One arginine stood out on the target, a cyclic nucleotide-binding domain-containing protein from a Candidatus Woesearchaeota archaeon. It projected from a strand, in a site that also offered aromatic rings and acidic side chains, and our nanobody lay across it.

The target sequence: MQGLFEFIFEEPSERQLRQEIHKTILFNNLTSKELRLVSQKVSVRTFTKGQHVFFEGDAGSALYLILKGSIHIVWHSEGKIIPVTKLSQGMFFGELALVEDLPRSASAVVLEDATLAFLFRHDVEKLVHYHPKVGNKLLWNLSKVLARRLRAMNDRARRP

The starting nanobody: QVQLQESGGGSVQAGGSLRLSCVASGSNFSIYVTDWYRQAPGKQRELVAGIFSNGRADYGDFVKGRFTISRDNAKNTVYLQMDSLKPEDTAVYYCAADVRRSSGRLRRYWGHGTQVTVSS

The two are predicted to dock like this:
């Protein structure tokens, strides 16, 4: 099973995954035990440059964490791609659809071959319900990033 | 267990067409996305096309409108219609699917590949 065998060799070990997610602003204050718990809920996928992670207008059910590579958040208008922001290793995106039931506000497109971790809404809800210490840390860290992003948007609005 | 099986490969002359199929089998699973990759001898594996469960699709730059990816959810099958084939399309074509089982994380499964040969 050449394809399956190659896939197994390309994925990070569970230890490697925990180390990579621990580097990120969302998980950097979790203990080793808490990281093991979260990593069991995390899916991983590789993406090739130019692929969409998701499209503007789609229903969203997951947030994404950049383990490797970079992502461009863009709007599509009249056949043009309008860049909104660039995200790199250690950052996360797609969080709005996770915390609210609205369509994706932008497309996410891979700029450099990327490895992304996925955390689905229902897994976040389970963490909050069954493991409130972990859930509280995750939600607080998410709130900090959302606040930074809101301030950045306000600064751009003051600058034409 | 989820297994992927490609079919529809073969030999054609330049300008010809082929239709590849990727059938997923198993129990209690749902597919998040299915991709087609290809790999020619001595070259890196490259994305040909991908299709999400909602029908949204991406294509590699080299496709330039020649290939179409589609899906049949009832059959758990994804198709790659390849038209206007060129000798440089000669490769082994692999399908890969990211699959969610009822109580697990997404797992990527790969098919064994199917040979496509385009003669000039």
């Amino acid at each position: 099973m050449q394809g399956l065998f190659e896939f197994i060799f390309e994925e990070p070990s569970e230890r490697q995954l925990r180390q990579e997610i621990h580097k990120t602003i969302l998980f950097n204050n979790l203990t080793s035990k808490e990281l093991r718990l979260v990593s069991q809920k995390v899916s991983v996928r590789t993406f090739t440059k130019g692929q969409h992670v998701f499209f503007e207008g789609d229903a969203g059910s997951a947030l994404y964490l950049i383990l490797k590579g970079s992502i461009h958040i863009v709007w599509h208008s009249e056949g043009k791609i309008i860049p909104v922001t660039k995200l790199s290793q250690g950052m996360f995106f797609g969080e709005l659809a996770l915390v609210e039931d609205l369509p994706r506000s932008a497309s996410a497109v891979v700029l450099e071959d990327a490895t992304l971790a996925f955390l689905f809404r229902h897994d976040v809800e389970k963490l909050v319900h069954y493991h409130p210490k972990v859930g509280n840390k995750l939600l607080w860290n998410l709130s900090k990033v959302l606040a930074r992003r809101l301030r950045a948007m306000n600064d751009r609005a003051r600058r034409p | 267990q989820v297994q992927l099986q490609e079919s529809g490969g073969g030999s054609v002359q330049a300008g010809g067409s082929l239709r590849l199929s990727c059938v997923a089998s198993g129990s209690n699973f749902s597919i998040y996305v299915t991709d087609w990759y290809r790999q020619a001898p001595g070259k890196q594996r490259e994305l040909v096309a991908g299709i999400f469960s909602n029908g949204r699709a991406d294509y590699g730059d080299f496709v330039k409108g020649r290939f179409t990816i589609s899906r049949d959810n009832a059959k758990n099958t994804v198709y790659l219609q390849m038209d206007s084939l060129k000798p440089e399309d000669t490769a082994v074509y692999y399908c890969a699917a990211d699959v969610r089982r009822s109580s697990g994380r997404l797992r990527r499964y790969w098919g064994h590949g199917t040979q496509v040969t385009v003669s000039s």

Every structure and binding outcome here was computed, and none was measured. Numbering runs sequentially along each chain, without an antibody scheme. Each mutant was built on the template, meaning the best design so far, and replaced it only if predicted to do better.

## Asn54 to Gln

We begin in the binder's CDR2, where Asn54 to Gln was predicted to weaken binding greatly. Asn54 had hydrogen-bonded to target Asp58, and the mutant had no reliable placement on the target. Glutamine keeps the amide but adds a carbon, so the longer reach may have spoiled the geometry.

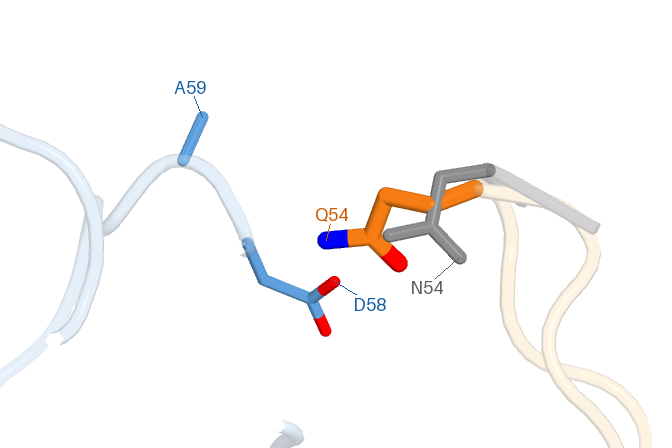
Binder Asn54 to Gln, with the old side chain gray, the new one orange, and target Asp58 and Ala59 blue. Dashes in these pictures mark polar contacts in a single prediction; the text counts only contacts that most of the models share.

## Arg100 to Lys, Leu106 to Phe

In CDR3, swapping Arg100 to Lys and Leu106 to Phe made predicted affinity fall sharply. Arg100 had formed a salt bridge with target Asp123 and touched Phe120, while Leu106 lay against target Ser43, Phe118 and Phe120. Shorter reach or extra bulk could have hurt, but the mutant's pose was uncertain and neither swap was isolated.

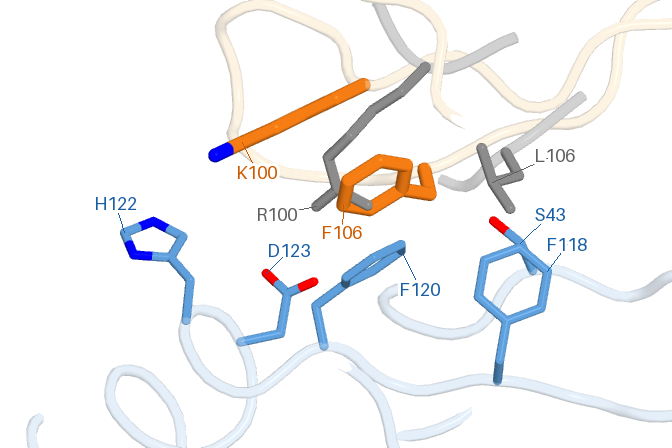
Binder Arg100 to Lys and Leu106 to Phe, near target Ser43, Phe118, Phe120 and Asp123.

## Val33 to Lys, Arg100 to Trp

The mutant combining Val33 to Lys with Arg100 to Trp was expected to be a far weaker binder. Val33, in CDR1, had rested against target Arg45, our opening arginine. Lysine there would bring like charges together, and tryptophan could not keep the salt bridge to target Asp123. Either might explain why no convincing complex emerged.

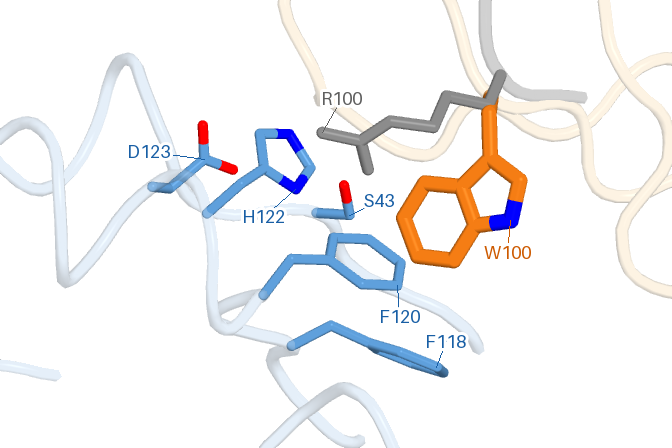
Binder Arg100 to Trp, overlaid on the template's pose beside target Phe120 and Asp123.

## Val33 to Asp, Phe52 to Tyr

Val33 to Asp with Phe52 to Tyr was predicted to be very harmful. An acid beside target Arg45 sounds attractive, but the binder's Asp35 and Asp98 already paired with it. In CDR2, Phe52 had met target Phe55, where an added hydroxyl might fit poorly. Without a dependable pose, both explanations remained guesses.

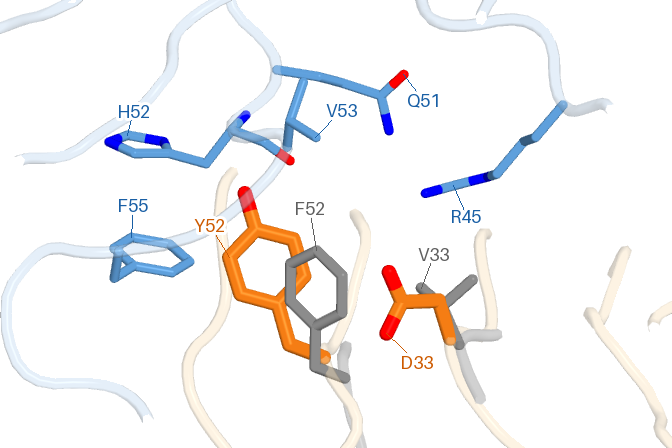
Binder Val33 to Asp and Phe52 to Tyr, laid onto the template's pose near target Arg45 and Phe55.

## Arg101 to Leu

Predicted affinity fell steeply with Arg101 to Leu. This CDR3 arginine had made no consistent contact with the target, yet the mutant could not be placed with confidence. The contacts did not explain the result.

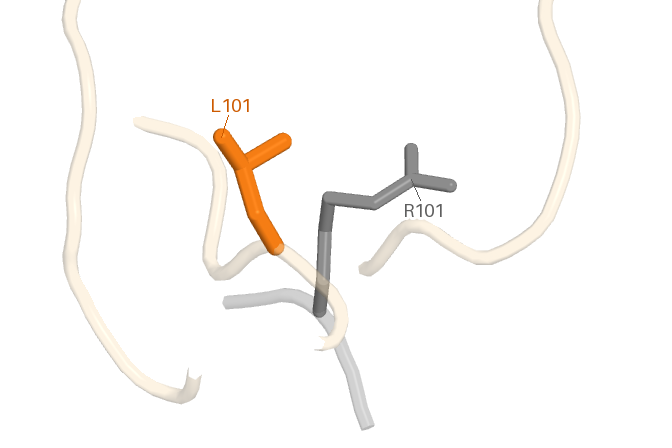
Binder Arg101 to Leu, with no target residue close enough to draw.

## Arg56 to Lys, Arg105 to Tyr

Together, Arg56 to Lys and Arg105 to Tyr were predicted to weaken binding severely. In CDR2, Arg56 had paired with target Asp58, leaned on Phe55 and hydrogen-bonded to the Glu56 backbone. In CDR3, Arg105 had paired with target Glu14 and bonded to the backbone of Ser39 and Val42. No clear pose remained, perhaps because neither replacement could reproduce arginine's fan of hydrogen bonds.

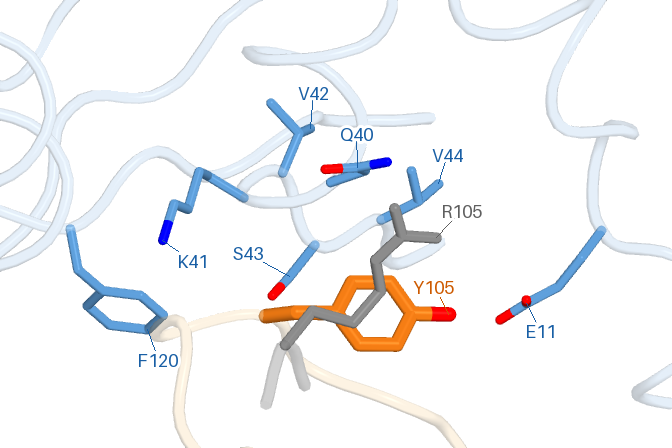
Binder Arg105 to Tyr, overlaid on the template's pose near target Gln40, Val42 and Ser43.

## Val33 to Trp, Asp98 to Gln

A much weaker binder was expected from Val33 to Trp plus Asp98 to Gln. Both original residues had touched target Arg45, with CDR3's Asp98 forming a salt bridge. The mutant's placement was unresolved, and crowding, lost charge or both could have been responsible.

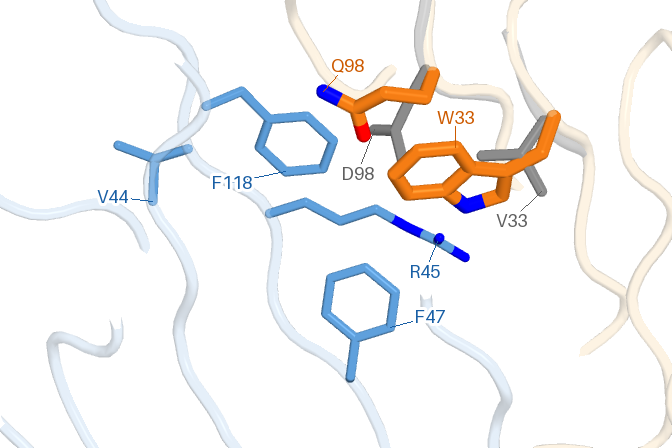
Binder Val33 to Trp and Asp98 to Gln, laid onto the template's pose near target Arg45 and Phe47.

## Asp58 to Ile

Changing the binder's own Asp58 to Ile was predicted to be highly harmful. This CDR2 residue had sat against target Gln51 and His52, hydrogen-bonding to the histidine's backbone and side chain. Isoleucine's side chain cannot make such bonds, a plausible reason why no trustworthy pose was found.

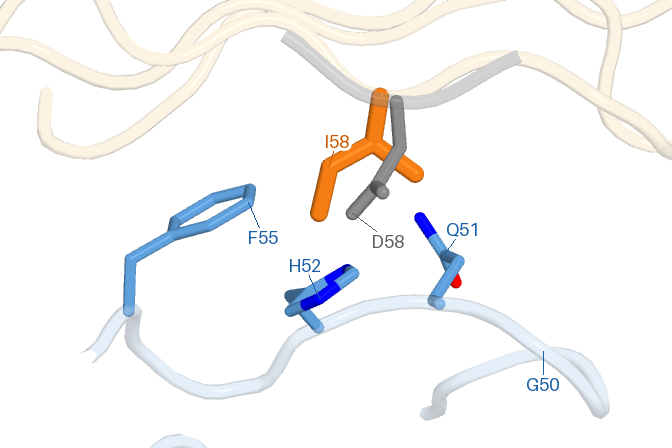
Binder Asp58 to Ile, overlaid on the template's pose beside target Gln51 and His52.

## Asp35 to Pro, Leu106 to Ala

With Asp35 to Pro and Leu106 to Ala, predicted affinity fell a long way. Proline removed the acid that had paired with target Arg45 and might have distorted the binder's backbone. Alanine removed most of the side chain that had covered target Phe118 and Phe120. The resulting complex was uncertain, and the effects could not be separated.

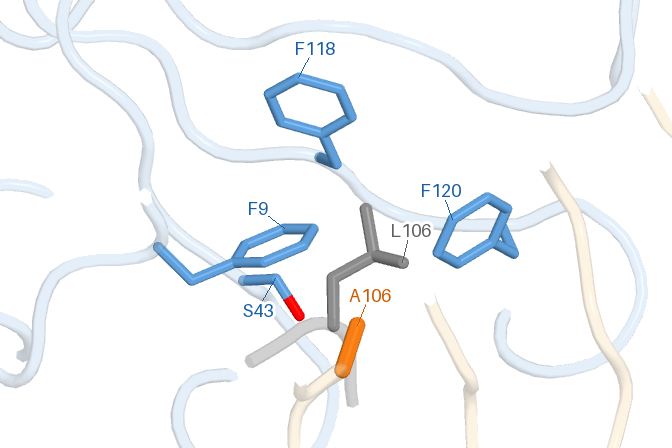
Binder Leu106 to Ala, near target Ser43, Phe118 and Phe120.

## Asp98 to Asn

On its own, Asp98 to Asn was predicted to weaken binding drastically. Asparagine nearly matches aspartate in shape but cannot form its salt bridge to target Arg45. That so small a swap left no credible pose suggested that the charge itself mattered.

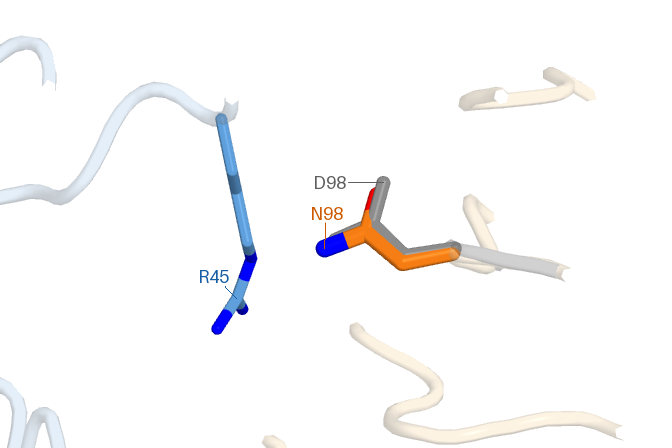
Binder Asp98 to Asn, laid onto the template's pose beside target Arg45.

## Ser103 to Gly, Arg108 to Lys

Still built on the starting design, the mutant with Ser103 to Gly and Arg108 to Lys was expected to be a stronger binder, and it became the template. Neither residue at CDR3 position 103 consistently touched the target, and Lys108, like the arginine before it, put a positive charge near target Arg45. Glycine may have eased the loop, or lysine may have been better tolerated, but the contacts did not reveal the cause.

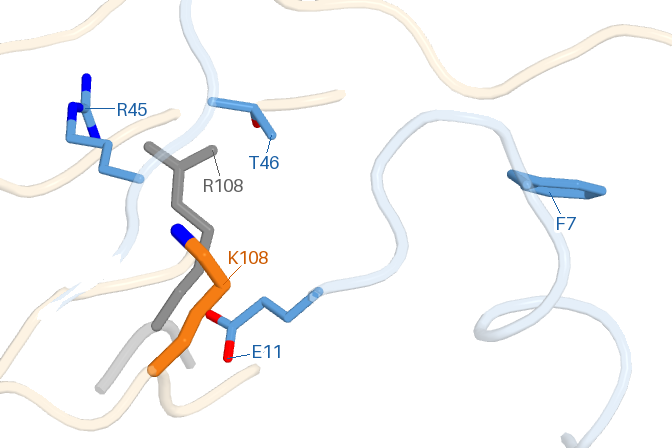
Binder Arg108 to Lys, near target Phe7, Glu11 and Arg45.

## Asp58 to Asn

Predicted affinity rose with the swap of binder Asp58 to Asn, which joined the template. Asparagine stayed against target Gln51 and His52 and kept the hydrogen bond to the histidine's backbone, though not to its side chain. Elsewhere, framework Tyr94 gained contact with target Leu4 and Phe7. Taken with the isoleucine mutant, this suggested that position 58 needed hydrogen bonding but could do without charge.

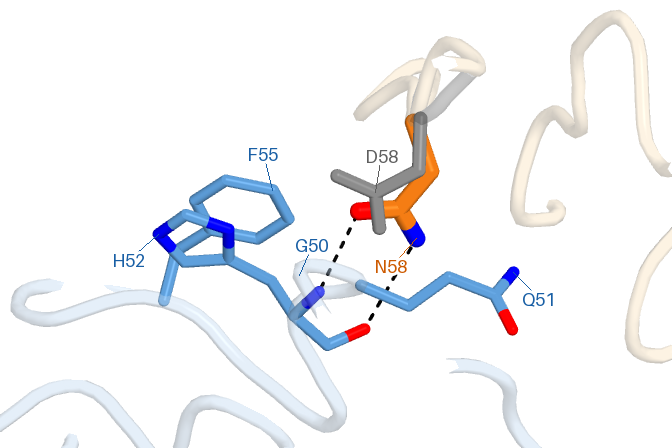
Binder Asp58 to Asn, beside target Gln51 and His52.

## Arg100 to Tyr

Arg100 to Tyr was predicted to be strongly harmful, so the template stood. Tyrosine settled against target Phe120, but the salt bridge to Asp123 disappeared, as did binder Tyr94's contacts with target Leu4 and Phe7. Aromatic packing apparently could not make up for the lost charge pair.

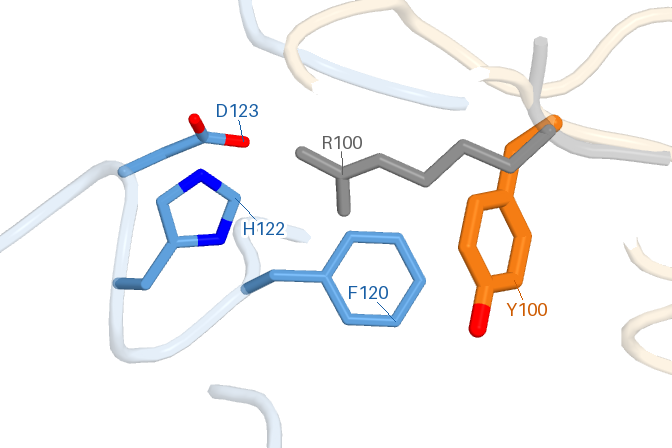
Binder Arg100 to Tyr, near target Phe120, His122 and Asp123.

## Asp35 to Arg

Swapping Asp35 to Arg gave what was expected to be a far weaker binder. This CDR1 acid had formed a salt bridge with target Arg45. A larger, positive residue probably turned attraction into repulsion, and no well-defined complex was predicted.

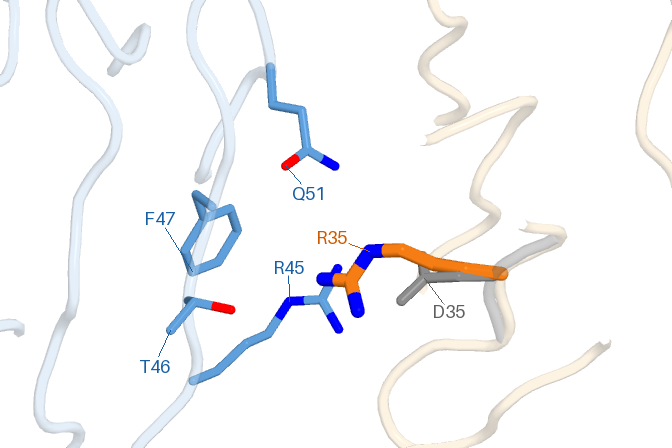
Binder Asp35 to Arg, overlaid on the template's pose near target Arg45 and Phe47.

## Asp98 to Gly, Leu106 to Arg

Asp98 to Gly with Leu106 to Arg was predicted to weaken binding greatly. Glycine gave up the salt bridge to target Arg45, while arginine put charge where leucine had nestled against target Ser43 and Phe120. Either could account for the lack of a reliable pose, and neither swap was kept.

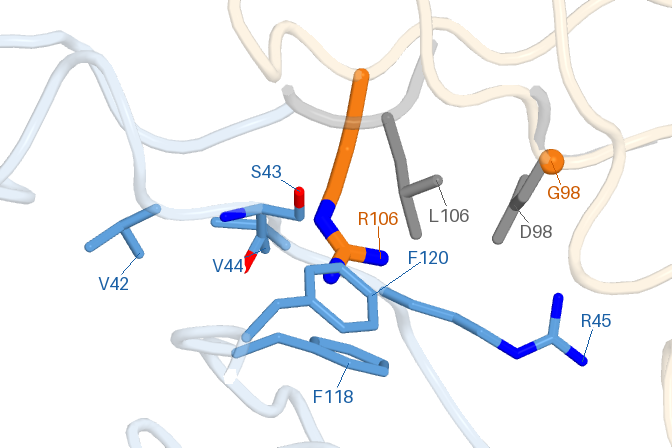
Binder Asp98 to Gly and Leu106 to Arg, laid onto the template's pose near target Ser43, Arg45 and Phe120.

## What the predictions favored

The best design carried Asp58 to Asn, Ser103 to Gly and Arg108 to Lys. It was expected to be a much stronger binder than the start, although confidence in its modelled interface was only moderate.

Its sequence: QVQLQESGGGSVQAGGSLRLSCVASGSNFSIYVTDWYRQAPGKQRELVAGIFSNGRANYGDFVKGRFTISRDNAKNTVYLQMDSLKPEDTAVYYCAADVRRSGGRLRKYWGHGTQVTVSS

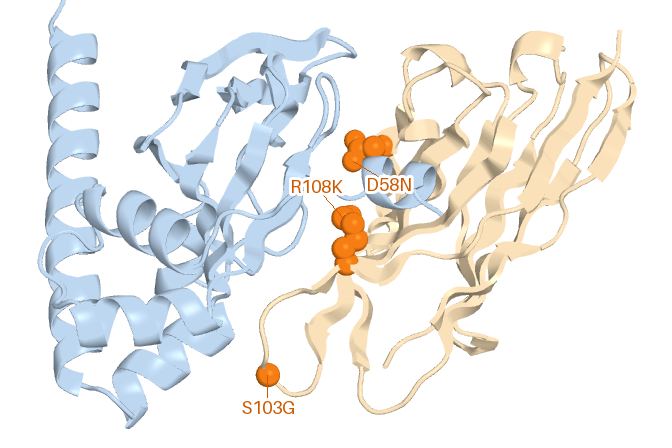
The final complex, with the target pale blue, the binder pale orange and the changed side chains as orange spheres.

The predictions favored a binder that met target Arg45 with acids at positions 35 and 98, and target Asp123 with arginine at 100. In CDR2 they favored short, polar side chains, with Asn54 facing target Asp58 and Asn58 reaching the backbone of target His52.

The best design also kept compact Val33, aromatic Phe52, aliphatic Leu106 and the hydrogen-bonding Arg56 and Arg105, though these were only ever changed in paired swaps. Its Tyr32 lay against target Phe118 and Phe120, and framework residues including Tyr94 met the hydrophobic stretch around target Phe7, but those positions were never varied.

The changes to avoid, by these predictions, were neutralizing or reversing the acids facing target Arg45, lengthening binder position 54, making 58 hydrophobic, and trading the charge at 100 for a ring. Binder Arg101 was also best retained, even without a consistent partner on the target.